# Interface review of a minibinder against NifW

This site on NifW, the nitrogenase-stabilizing protein of Azotobacter vinelandii, mixes nonpolar side chains with charges of both signs and exposed backbone. A binder has to cover the oily surface while offering partners to the polar groups that it separates from water. All structures and binding outcomes here are computed predictions, not experimental results.

Target sequence: TVQPFSPDSDLTLDEAMDELVSAEDFLEFFGVPFDQDVVHVNRLHIMQRYHDYLSKAGDLDEHDDQARYAVFQKLLARAYLDFVESDALTEKVFKVFRMHEPQKTFVSIDQLLS

Starting binder, 73 residues: SLRAEKEALANDKDEAEERGLSPDDPGDLRTIREVDRILREGIENAKTMDELEDAVERALVAMIKNRIRKLKQ

The binder lays helix 4 across the site. Its E53, D54 and E57 form salt bridges with target R43, while its L60, V61, I64 and I68 follow a nonpolar track that includes target L44, M47, F26 and L54. Each round alters the working design, the best binder so far, and substituted positions are always the binder's.

## The end of helix 4

Round 1 models L to M at position 71, which appears to enhance binding slightly. Leucine rests against target G58 and F72. Methionine keeps F72 and reaches target L54 and L60, while its backbone hydrogen-bonds to that of target L60 and D61. The longer, flexible chain may fit this loop edge better, although binder I64 and I68 each give up a contact. M71 is carried forward.

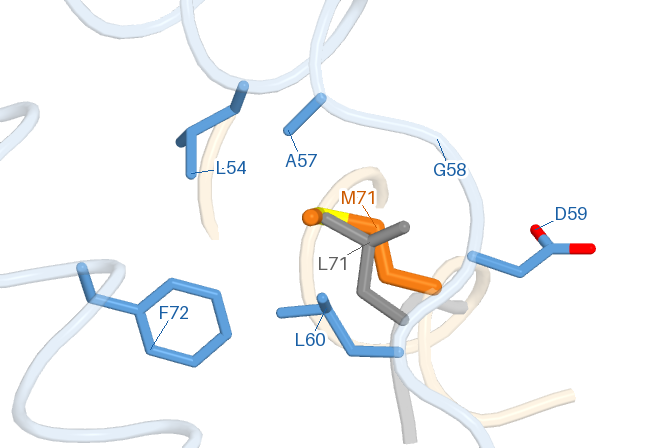
L to M at position 71, with the old side chain in gray, the new one in orange and target residues, including L54, L60 and F72, in blue. Here and below, any dashes link polar atoms that lie close in one sampled model; the description keeps to bonds found in a majority of the models.

In round 2, K to M at position 72 gives a predicted affinity slightly higher than the working design's. Lysine puts a positive charge beside target R68. Methionine keeps that neighbor, adds a backbone hydrogen bond to it, and touches target D14 and F72. Relief of repulsion and added packing could both contribute. M72 is kept.

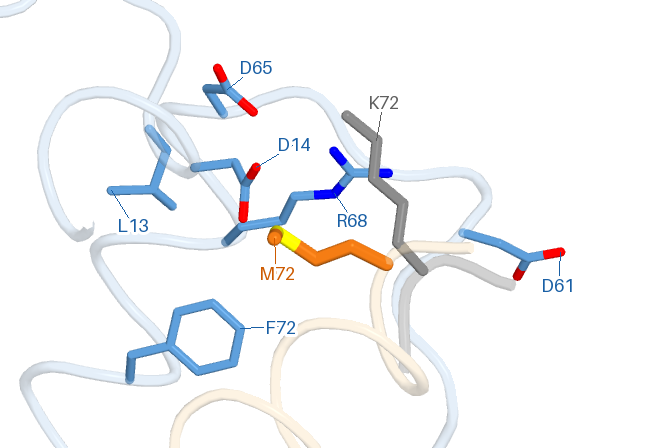
K to M at position 72, near target D14, R68 and F72.

Round 3 tries M to W at position 72, and affinity is estimated to be close to that of the working design. Tryptophan retains target R68 and F72 and trades target D14 for L13, D65 and Y69. Since the broad ring brings no clear benefit, losing lysine's charge may matter more here than gaining bulk. M72 stays.

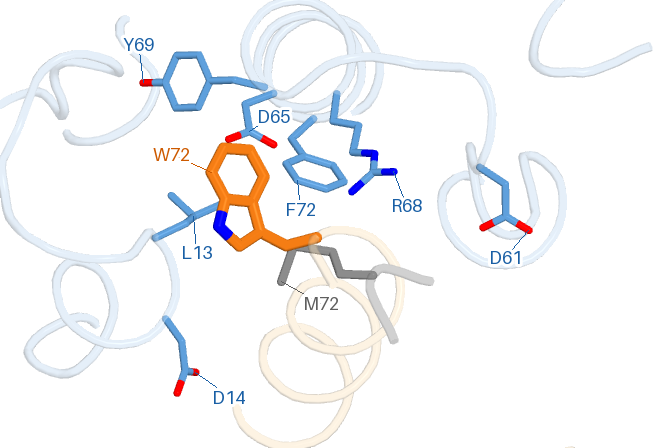
M to W at position 72, with target L13, D65, R68, Y69 and F72.

## The target backbone around D18

Round 4 models K to R at position 65, which probably impairs binding. Lysine hydrogen-bonds to the backbone of target M17, D18 and L20. Arginine forms a salt bridge with target D18 but keeps only that residue's backbone bond. A compact ammonium group may suit this cluster of carbonyls better than a flat guanidinium does. K65 remains.

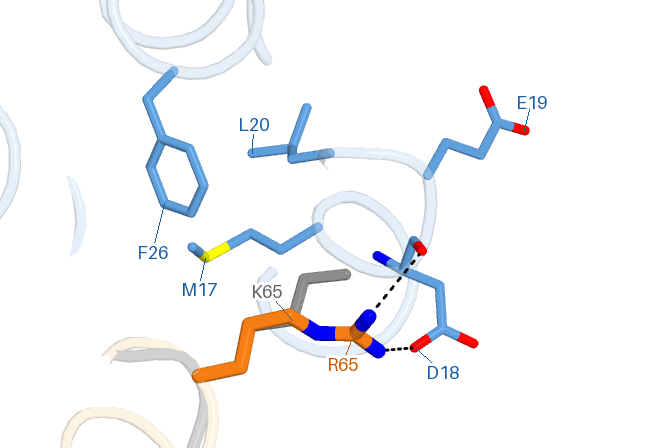
K to R at position 65, beside target M17, D18 and L20.

## The flanking helices and target H51, F94 and F97

Round 5 combines E to F at position 5, E to R at position 15, R to F at position 19 and D to E at position 50. Predicted affinity is higher than the working design's. Before the change, positions 5, 15 and 19 make no lasting contact. Afterward, binder F5 meets target F94, R15 lies against target F97, and F19 touches target H51 and F97. Position 50 keeps its backbone hydrogen bond to target R43, and binder R69 picks up target D14.

Helices 1 and 2 now cover aromatic surface beside the main track, a plausible source of the gain, though no single substitution can be credited. All four enter the working design.

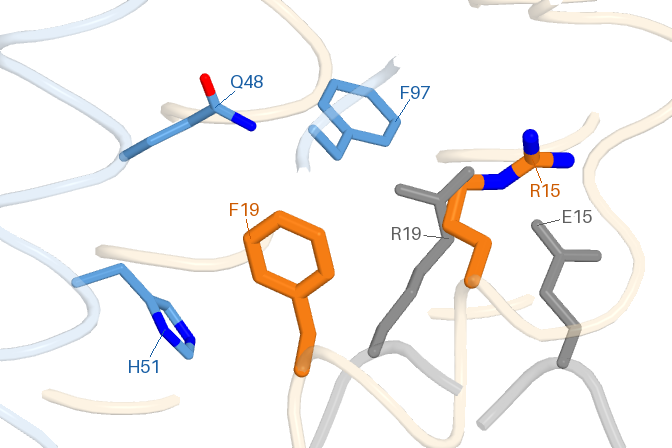
R to F at position 19 and E to R at position 15, with target Q48, H51 and F97.

Round 6 brings E to R at position 18, F to E at position 19, D to L at position 36 and E to D at position 50. Affinity is estimated to be lower than that of the working design. Binder R18 gains a salt bridge with target D52. Binder E19 keeps target H51 and hydrogen-bonds to S55, but loses F97. Binder L36 stays off the target, and position 50 retains its backbone bond. The new polar contacts may not repay the lost aromatic packing, but with several substitutions and a shift in how the binder sits, the cause is uncertain. None is kept.

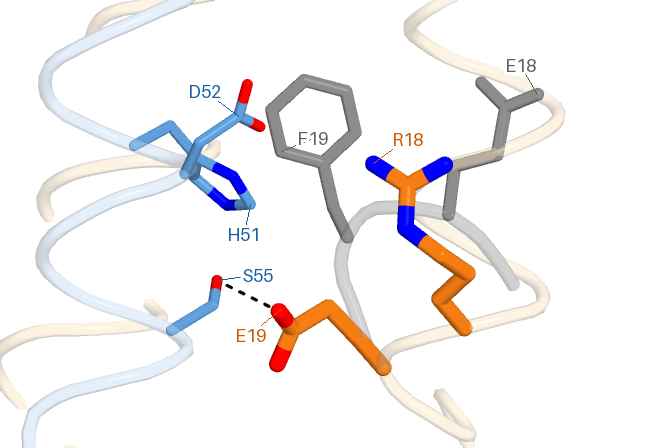
F to E at position 19 and E to R at position 18, near target H51, D52 and S55.

## The middle of helix 4

Round 7 models V to S at position 61, which appears to leave binding essentially unaffected. Valine touches target V21, S22 and F26. Serine still meets V21 and F26 and hydrogen-bonds to the target backbone at L20 and V21. Next to this loop, a small polar residue can apparently make up for reduced nonpolar contact. V61 is retained.

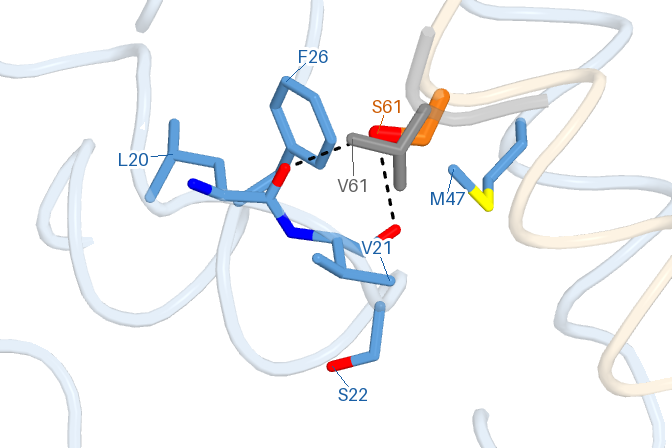
V to S at position 61, with target L20, V21, S22 and F26.

Round 8 joins A to W at position 8, E to D at position 18, V to H at position 61 and M to T at position 63. Computed affinity is far lower than the working design's. Binder W8 and D18 both reach target H100, while H61 bonds to the backbone of target V21 and extends to M47. However, T63 loses methionine's contact with target F97, binder F19 leaves target H51, and binder E53 loses its salt bridge with target R43. Histidine may crowd a position that accepts valine or serine, and threonine may weaken the helix, but neither effect is isolated. The set is dropped.

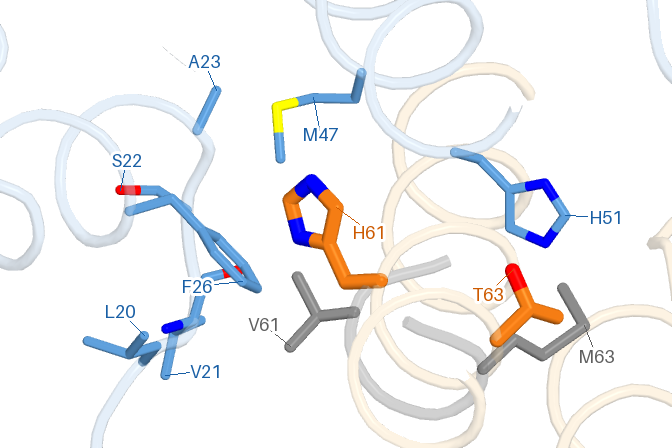
V to H at position 61 and M to T at position 63, with target V21, F26, M47 and H51.

## The loop between helices 1 and 2

For round 9, D to L at position 14, affinity is estimated to be lower than that of the working design. Neither side chain holds a contact with the target, so the contacts do not explain the result. Aspartate might help shape the binder's loop or stabilize the start of helix 2. Binder D14 stays.

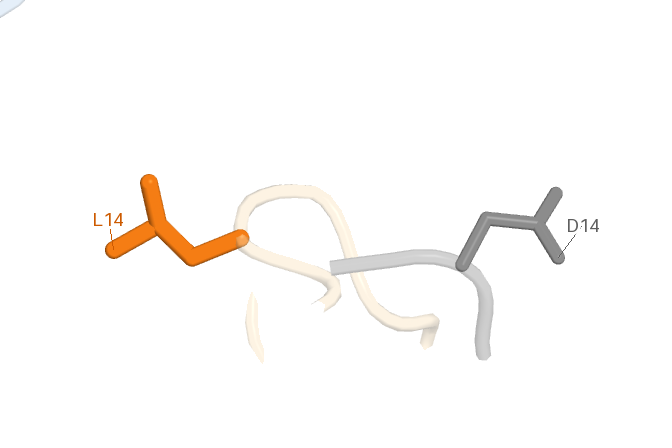
D to L at position 14, with no target residue near enough to draw.

## The patch around target L44

Round 10 models V to M at position 56, and binding appears little changed. Methionine keeps valine's contact with target L44 and extends to target V96 and F97, while binder E50 loses its backbone bond to target R43. There seems to be room for a longer chain but little reward for it. V56 remains.

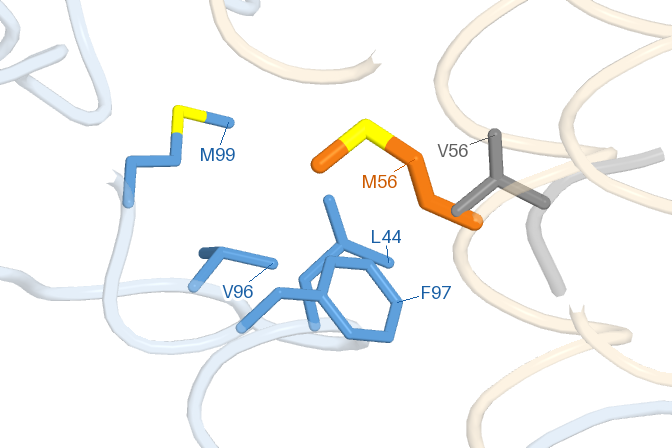
V to M at position 56, near target L44, V96 and F97.

In round 11, L to I at position 60 gives about the same predicted affinity as the working design. Both isomers sit against target L44 and M47, suggesting that this patch accepts either branching pattern in a nonpolar side chain of this size. L60 is retained.

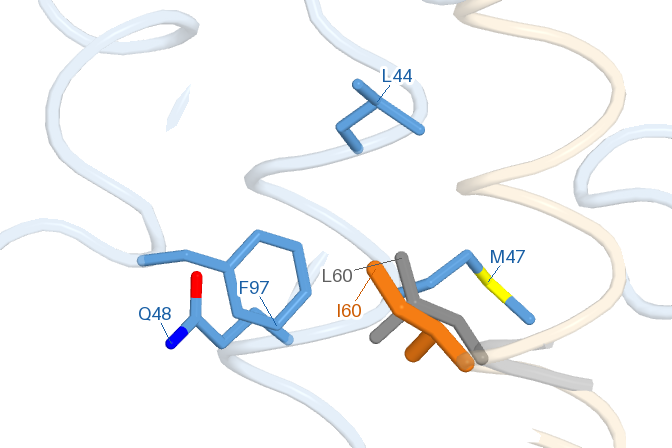
L to I at position 60, with target L44, M47, Q48 and F97.

## The surface around target L54 and the binder's tail

Round 12 combines L to I at position 9, D to L at position 12, D to E at position 14 and R to N at position 67. Affinity is estimated to be far lower than that of the working design. The first three new residues make no persistent target contact. Binder R67 lies along target L54 and S55, and N67 keeps L54 and hydrogen-bonds to S55. Elsewhere, binder F19 loses target H51 and binder K65 loses target F26. These changes do not clearly account for so large a drop. A disturbed binder loop or asparagine's weak helix preference could contribute. None is carried forward.

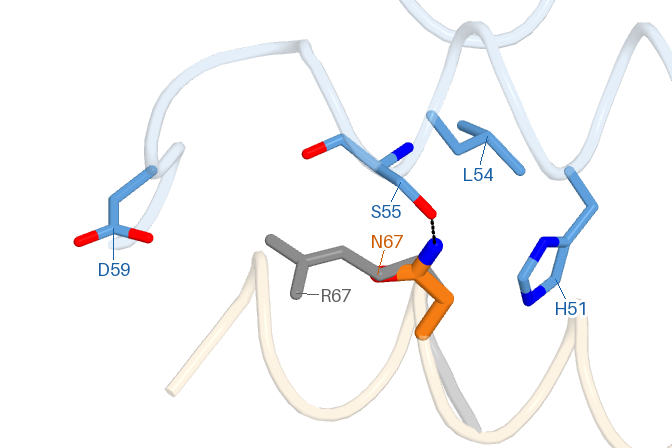
R to N at position 67, beside target H51, L54, S55 and D59.

Round 13 models Q to D at position 73, with no apparent effect on binding. Either terminal residue only grazes target D61, which may be why the added negative charge matters little. Q73 stays.

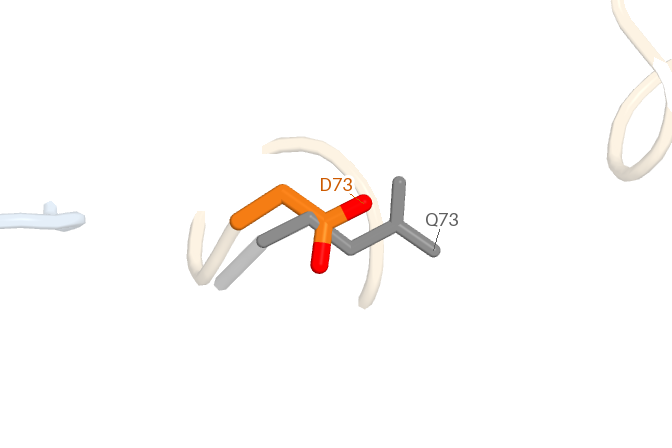
Q to D at position 73, with no target residue close enough to show.

In round 14, I to P at position 68 gives a predicted affinity far below the working design's. Isoleucine nestles among target M17, L54 and F72. Proline leaves all of them and touches only target D14. The binder shifts, and its K65 loses the backbone bond to target M17. Proline lacks the amide hydrogen that a helix needs, so it likely distorts helix 4 as well as vacating the pocket. I68 is kept.

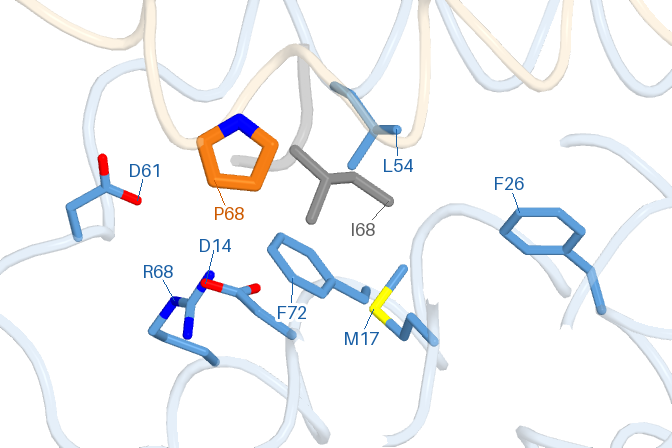
I to P at position 68, with target D14, M17, L54 and F72.

## The whole interface

The best design overall comes from round 5 and is predicted to bind far better than the start. It carries F5, R15, F19, E50, M71 and M72.

Final sequence: SLRAFKEALANDKDRAEEFGLSPDDPGDLRTIREVDRILREGIENAKTMEELEDAVERALVAMIKNRIRKMMQ

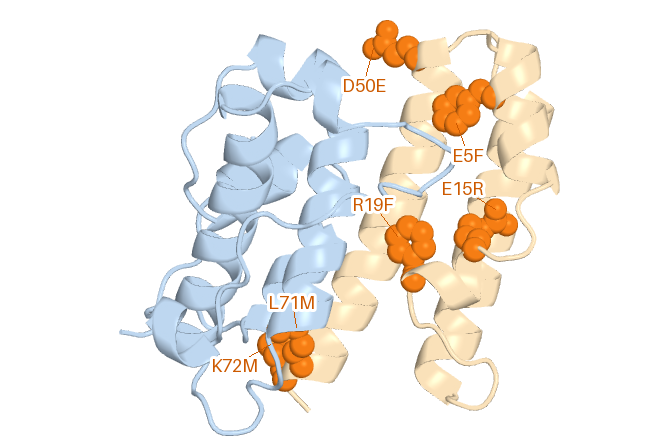
The final complex, with the target in pale blue, the binder in pale orange and side chains that differ from the start as orange spheres.

The predictions favor an intact helix 4 with nonpolar side chains at binder positions 56, 60, 64 and 68, and a small residue, valine or serine, at 61. Binder E53, D54 and E57 pair with target R43, although they, like I64, are never varied. Lysine is probably preferable to arginine at 65. The helix end does slightly better with methionine at 71 and an uncharged methionine or tryptophan at 72. Alongside, binder F5, R15 and F19, favored as a group with E50, join M63 in covering the target's F94, F97 and H51.

The models argue against proline at 68, lysine at 72 beside target R68, and leucine at binder position 14. Combined substitutions also advise caution with an acid at 19, bulk at 61 and short polar residues at 63 or 67. Extra reach at 56 or extra bulk at 72 brings no clear predicted gain.